Side-chain replacements in a minibinder for a bacterial Pleckstrin homology domain

The target is a bacterial Pleckstrin homology domain-containing protein from Bacillales.

Target sequence: MSRSVEFTKDMLILHLTGLTSVGALRRRVEIPYTEIIQASVSDFKLSMFQFRVGTSIADVREGRFLIDGHWCFISYENHNDVVVLELRDHEFKQVVFQIENPVETERLIAEHRLEYIKNRGMQQ

Starting binder sequence: DKEEVKKEAIKIFYDFLRDLKKIMKEKGIYDDDDDDFDDDAEEFAYAINAVDDALDNYLYRIENQ

The two are predicted to dock like this:
């Protein structure tokens, strides 16, 4: 199963491929850097949700989950050491995903977000 | 063996997803080169939920025996 992260000038794009994307019924999630409140690496076990569009079997979670009245996008086969994004002004309150190098991914998210903010401030 | 049954259920589910992907490609809903699914892909949410729920119910019954 494959997930990847792409950094553009103004946003982070989470890509899902293969059976992961089929099980989630979604192939990408676009997240503008201005909409990221916080990025972290932690365990994120989803045991309870009100509704889902996607997969929830054993520890596998893929797709859109309605949790405490908010939509979250979740994509993992194992809930340990996943990237967790807290968002504002986005269709998802949280985006949670498994990736090979989560700590490095967290660092890159912070770096690109900071670079975007600095470049936008310099253009003033 | 509860763990082995769980692994088998997950395998069955992924085999179903593989067949679903094939069907979606044949219908033009899924294309490896596209950035997103065709809007008609949402109609498969029921099928995914149904298979997922059936396997989860089976695993739940095995675990509680």
């Amino acid at each position: 199963m494959s997930r990847s992260v792409e950094f553009t000038k103004d946003m982070l794009i989470l890509h899902l491929t293969g059976l992961t994307s089929v099980g989630a019924l979604r192939r990408r999630v676009e997240i503008p850097y201005t909409e990221i409140i916080q990025a972290s690496v932690s365990d994120f076990k989803l045991s309870m949700f009100q509704f889902r569009v996607g997969t929830s079997i054993a520890d596998v979670r893929e797709g859109r989950f309605l949790i405490d009245g908010h939509w979250c996008f979740i994509s993992y086969e194992n809930h340990n050491d996943v990237v967790v994004l807290e968002l504002r002004d986005h269709e998802f309150k949280q985006v949670v995903f498994q990736i090979e190098n989560p700590v490095e991914t967290e660092r890159l998210i912070a770096e690109h977000r900071l670079e975007y903010i600095k470049n936008r401030g310099m253009q003033q | 063996d509860k763990e082995e049954v769980k692994k088998e259920a997950i395998k069955i589910f992924y085999d179903f997803l593989r067949d679903l992907k094939k069907i979606m490609k044949e219908k033009g809903i899924y294309d490896d080169d596209d950035d997103d699914f065709d809007d008609d892909a949402e109609e498969f949410a029921y099928a995914i939920n149904a298979v997922d729920d059936a396997l989860d119910n089976y695993l739940y019954r095995i675990e509680n025996q």

All structures and binding effects here are computed, and only experiments could confirm them.

1. Problem: The binder's Asp52 forms a salt bridge with target Arg52 and a hydrogen bond to the backbone of target Ser56. Is serine in place of Asp52 an upgrade or a downgrade? Solution: A large predicted upgrade, and this candidate becomes the current lead. Serine keeps the backbone bond, while binder Asn49 gains hydrogen bonds to target Arg52 and Gly54. The smaller side chain may let the second helix settle against the target's strand, outweighing the lost salt bridge.

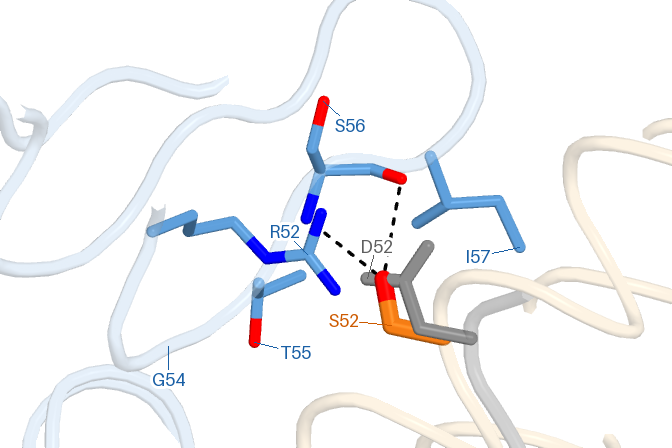
Serine in place of Asp52 near target Arg52, Gly54 and Ser56, with the old side chain gray, the new one orange and target residues blue. Here and below, any dashes link polar atoms that lie close in one sampled model; the text counts only contacts that most of the models share.

2. Problem: Ile48, in the binder's second helix, rests against target Leu25 and Gly54. Is binding worse or better with serine in place of Ile48? Solution: Much worse, by prediction. Serine makes no lasting contact, and binder Glu42 loses its salt bridge to target Arg64. Serine is probably too small and polar for this nonpolar patch.

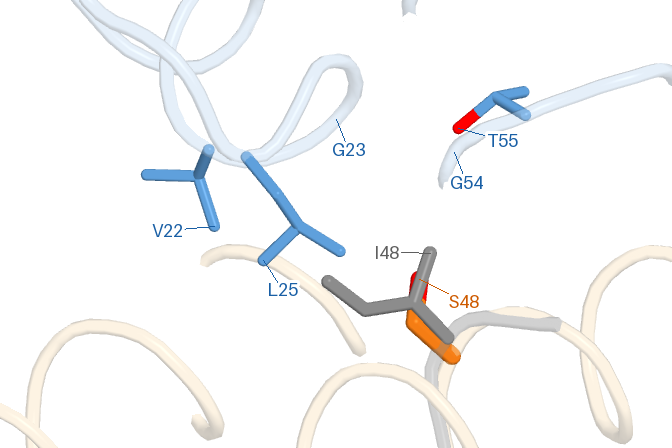
Serine in place of Ile48, near target Leu25 and Gly54.

3. Problem: Binder Phe13 touches target Thr55 and Ile57, binder Asp36 engages target Arg26, Arg27 and Arg28, and binder Phe44 grazes target Leu25. Any binding penalty from tyrosine in place of Phe13, glutamate in place of Asp36 and tyrosine in place of Phe44? Solution: None; the prediction is a bonus, and all three enter the current lead. Tyr13 keeps the packing and adds a hydrogen bond to target Thr55. Glu36 retains only Arg28 of those arginines and sits near the like-charged target Glu30, while Tyr44 stays marginal. The new hydrogen bond may help, but no replacement is tested alone.

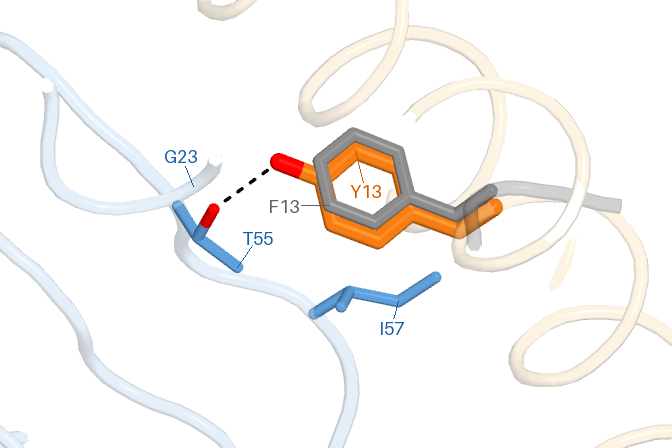
Tyrosine in place of Phe13, near target Gly23, Thr55 and Ile57.

4. Problem: Lys21, in the binder's first helix, lies against target Leu19 and Val22. Tighter or looser binding with alanine in place of Lys21? Solution: Tighter, as modelled, so alanine joins the current lead. It only brushes those residues, and a backbone hydrogen bond to target Arg27 shifts from binder Asp31 to Asp32. Shedding a long, positive side chain may suit a site that combines nonpolar residues with arginines.

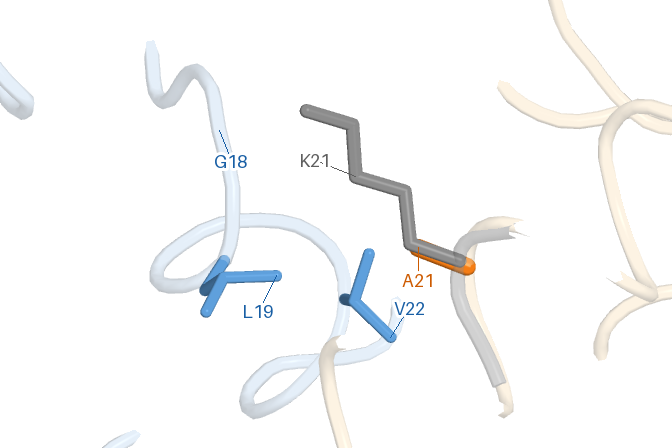
Alanine in place of Lys21, near target Leu19 and Val22.

5. Problem: Binder Tyr30 contacts target Val22 and Arg27, binder Ala41 skims target Leu25, and binder Glu42 pairs with target Arg64. Can I order alanine in place of Tyr30, glutamate in place of Ala41 and histidine in place of Glu42 without worrying about losing binding? Solution: No, predicted binding drops sharply. Ala30 hardly reaches target Arg27, and neither Glu41 nor His42 holds a contact. Losing both aromatic packing and a salt bridge plausibly hurts, though their shares are unknown.

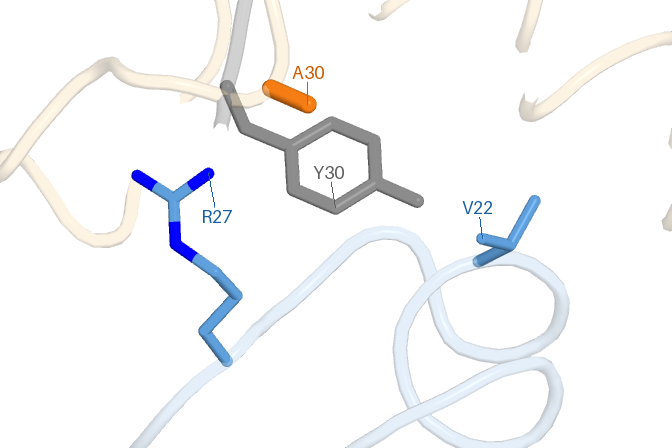
Alanine in place of Tyr30, near target Val22 and Arg27.

6. Problem: Binder Glu42 pairs with target Arg64, binder Ser52 hydrogen-bonds to target Arg52 and Ser56, and binder Asp56 meets target Ser56, Ile57 and Ala58. Is a candidate with aspartate in place of Glu42, arginine in place of Ser52 and phenylalanine in place of Asp56 an upgrade or a downgrade? Solution: A large computed downgrade. No reliable bound arrangement emerges, so the new contacts are unknown. The added arginine might crowd the strand or repel target Arg52, but any of the three could contribute.

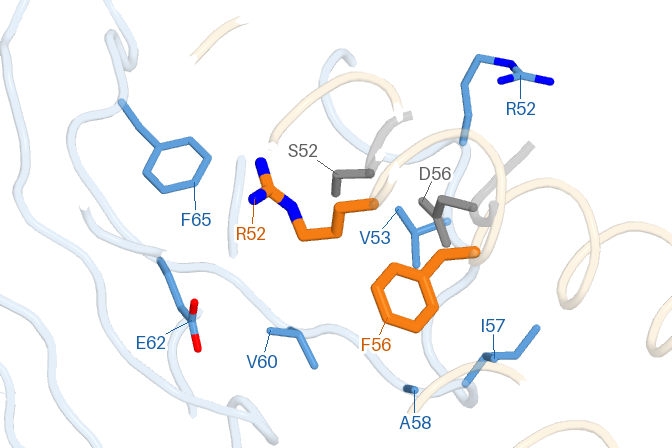
Arginine in place of Ser52 and phenylalanine in place of Asp56, with target Arg52, Ile57 and Ala58.

7. Problem: Binder Tyr13 covers target Thr55 and Ile57, hydrogen-bonding to the former. Is binding worse or better with glutamine in place of Tyr13? Solution: Worse, in the prediction. Glutamine still touches both residues but lacks the hydrogen bond. A rigid ring probably covers this surface, and positions a polar group, better than a flexible amide side chain.

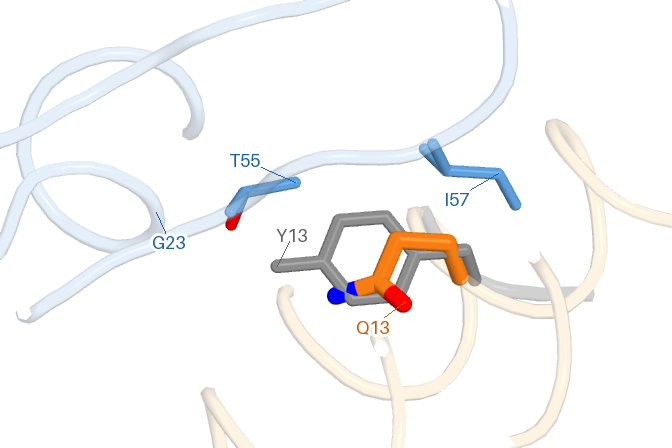
Glutamine in place of Tyr13, near target Thr55 and Ile57.

8. Problem: Binder Ile48 sits against target Leu25 and Gly54. Any binding penalty from tyrosine in place of Ile48? Solution: Yes, a heavy predicted penalty. Tyrosine keeps those contacts, reaches target Val22 and Gly23, and hydrogen-bonds to the Val22 backbone. However, binder Leu17 and Leu20 lose their hold on that target helix. The ring seems to displace its neighbours, so with serine also unfavorable, a medium nonpolar side chain appears to fit best.

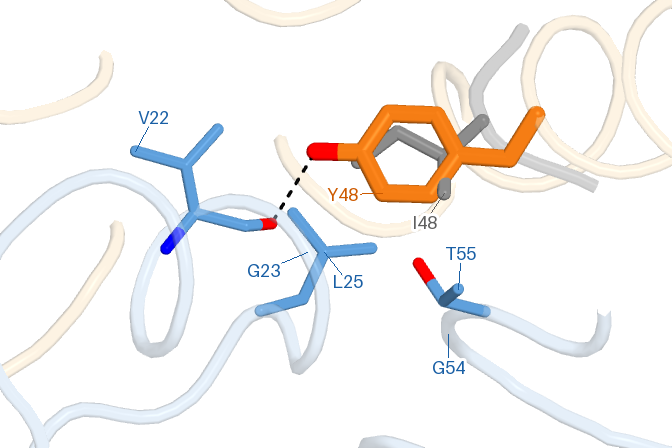
Tyrosine in place of Ile48, near target Val22, Gly23, Leu25 and Gly54.

9. Problem: Asp31, in the binder's loop, only grazes target Arg27. Tighter or looser binding with phenylalanine in place of Asp31? Solution: Looser, as computed. Phe31 reaches target Leu25 and bonds through its backbone to target Arg27, but binder Leu20 and Tyr30 lose target Val22, and binder Leu17 loses target Leu19. Disturbed packing and the removal of a negative charge near arginines may both matter.

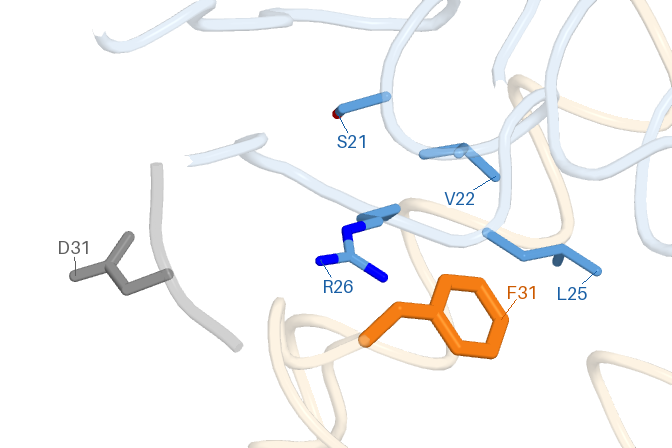
Phenylalanine in place of Asp31 near target Val22 and Leu25, with the old binder laid onto the new pose.

10. Problem: Binder Ile10 touches target Ala58, binder Tyr13 meets target Thr55 and Ile57, and binder Leu20 contacts target Val22. Can I order glutamine in place of Ile10, arginine in place of Tyr13 and valine in place of Leu20 without risking binding? Solution: No, binding is expected to fall steeply. Val20 keeps its partner, but Gln10 merely skims target Val60, and Arg13 retains only target Ile57. Poorer coverage of the target from Thr55 to Ala58 is a likely cause, though the replacements cannot be separated.

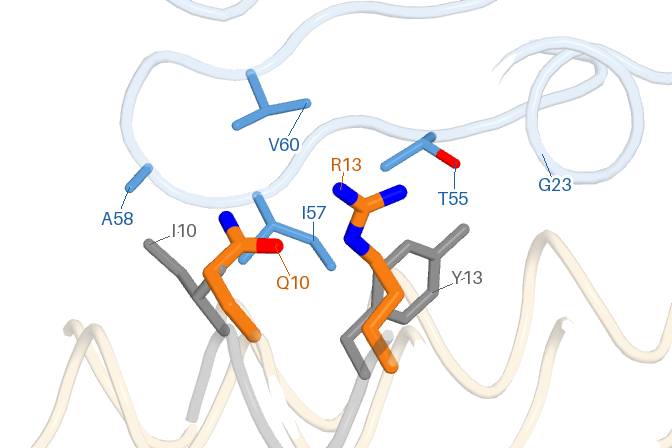
Arginine in place of Tyr13 and glutamine in place of Ile10, near target Thr55, Ile57, Ala58 and Val60.

11. Problem: Binder Phe37 nestles among target Ser21, Val22, Leu25, Arg26 and Arg27. Binder Glu42 pairs with target Arg64, and binder Ser52 bonds to target Arg52 and Ser56. Are histidine in place of Phe37, alanine in place of Glu42 and leucine in place of Ser52 together an upgrade or a downgrade? Solution: A severe predicted downgrade, with the complex too uncertain to assign contacts. Altering three attachment points at once probably removes too much support.

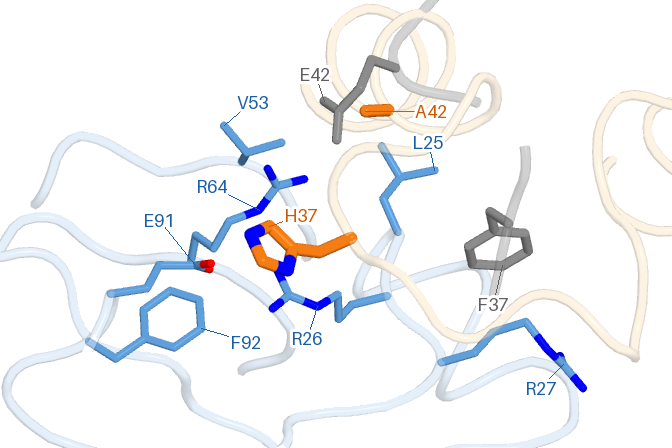
Histidine in place of Phe37 and alanine in place of Glu42, laid onto the earlier design's pose near target Leu25, Arg27 and Arg64.

12. Problem: Binder Ala21 lightly touches target Leu19 and Val22, while binder Asp31 and Tyr44 graze target Arg27 and Leu25, respectively. Is binding worse or better with arginine in place of Ala21, lysine in place of Asp31 and phenylalanine in place of Tyr44? Solution: Worse, as modelled. Arg21 packs against both target residues, the Lys31 backbone bonds to target Arg27, and Phe44 remains peripheral. Binder Phe37 loses target Val22, and binder Ser52 loses its bond to target Arg52. Added positive charge may be unwelcome here, although this candidate does not isolate it.

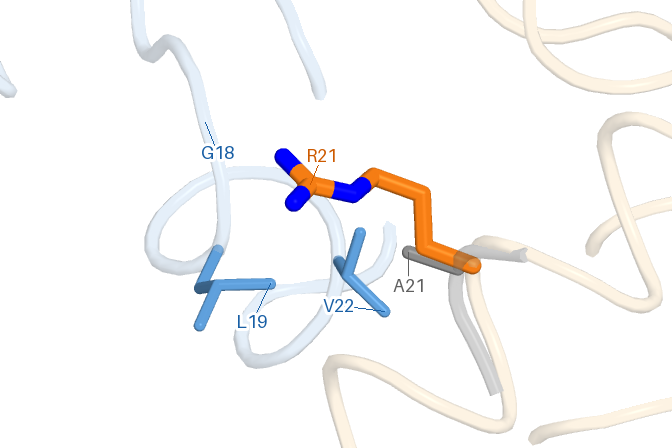
Arginine in place of Ala21, near target Leu19 and Val22.

13. Problem: Leu55, in the binder's second helix, leans on target Ile57. Any binding penalty from glutamine in place of Leu55? Solution: Essentially none is predicted, and no bonus either, so the current lead keeps leucine. Glutamine preserves the contact, suggesting that this position tolerates a polar tip.

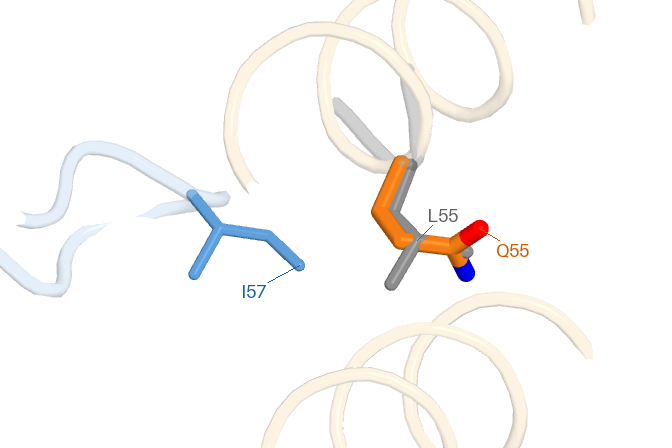
Glutamine in place of Leu55, near target Ile57.

14. Problem: Binder Asp31 has only a glancing contact with target Arg27. Tighter or looser binding with tyrosine in place of Asp31? Solution: Looser, by prediction. Tyrosine hydrogen-bonds to target Ser21 and spreads over target Val22, Leu25, Arg26 and Arg27. Yet binder Leu17, Leu20 and Tyr30 lose the same contacts as with phenylalanine. The ring's gains apparently fail to repay the lost packing or charge.

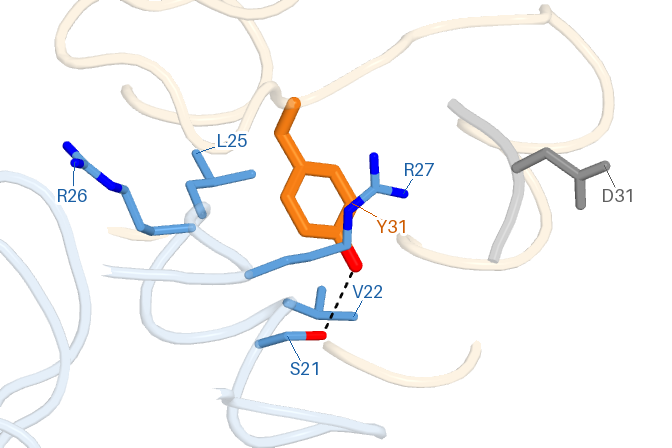
Tyrosine in place of Asp31 near target Ser21, Val22 and Arg27, with the old binder laid onto the new pose.

15. Problem: Leu20, in the binder's first helix, rests on target Val22. Can I order tryptophan in place of Leu20 without worrying about binding? Solution: No, a large drop is expected. Tryptophan finds no stable target contact, binder Phe37 loses target Val22, and binder Leu17 loses target Leu19. The double ring is probably too bulky for the space leucine fills.

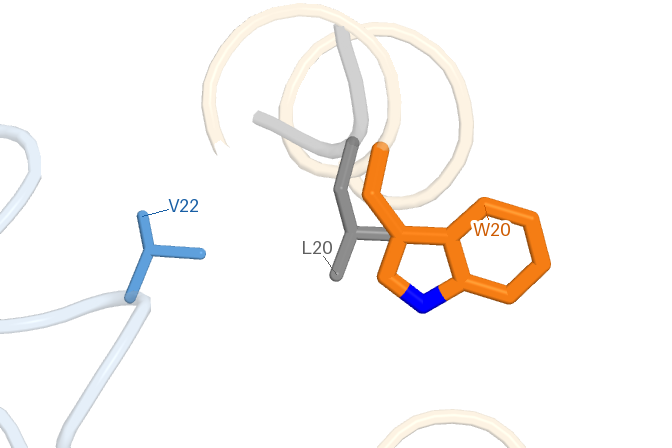
Tryptophan in place of Leu20, near target Val22.

16. Problem: Binder Tyr13 hydrogen-bonds to target Thr55, binder Lys25 has no regular target partner, and binder Ser52 bonds to target Arg52 and Ser56. Are phenylalanine in place of Tyr13, isoleucine in place of Lys25 and isoleucine in place of Ser52 together an upgrade or a downgrade? Solution: A large computed downgrade, without a trustworthy placement on the target. Every candidate that enlarges Ser52 ends this way, which suggests crowding or lost hydrogen bonds there, although each carries other replacements.

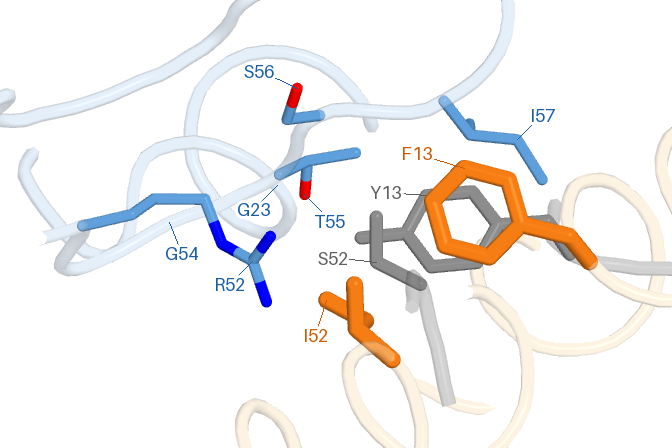
Isoleucine in place of Ser52 and phenylalanine in place of Tyr13, with target Arg52, Thr55 and Ser56.

The best design overall is candidate 4, predicted to bind far better than the start. It carries tyrosine in place of Phe13 and of Phe44, alanine in place of Lys21, glutamate in place of Asp36 and serine in place of Asp52.

Final binder sequence: DKEEVKKEAIKIYYDFLRDLAKIMKEKGIYDDDDDEFDDDAEEYAYAINAVSDALDNYLYRIENQ

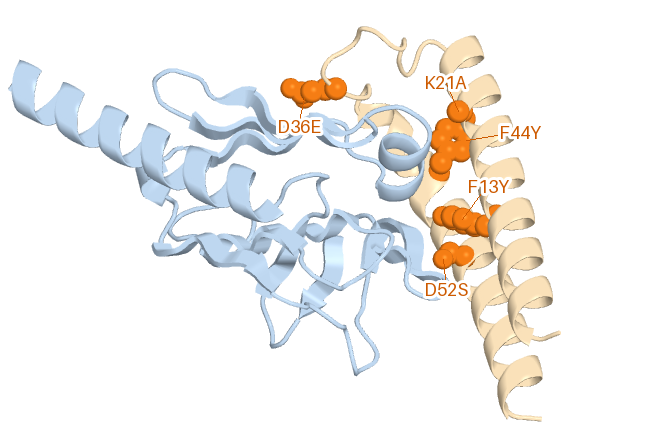
The final complex, with the target pale blue, the binder pale orange and side chains that differ from the start as orange spheres.

What does this target want from a binder? Along the target's strand from Arg52 to Ile57, the predictions favor a small hydrogen-bonding serine at binder position 52 and an aromatic ring, probably best as tyrosine, at 13. Binder position 55 accepts leucine or glutamine. Around target Val22 and Leu25, they favor the binder's medium nonpolar Leu20 and Ile48, with a small alanine at 21. They also support keeping binder Ile10, Tyr30 and Phe37 for packing and Glu42 opposite target Arg64, although these are changed only in combination.

The predictions argue against bulky rings at binder positions 20, 31 and 48, even where they add contacts, and against serine at 48. Less directly, they discourage large side chains at binder position 52 and extra positive charge near the target's arginines, where an acidic binder loop appears better suited.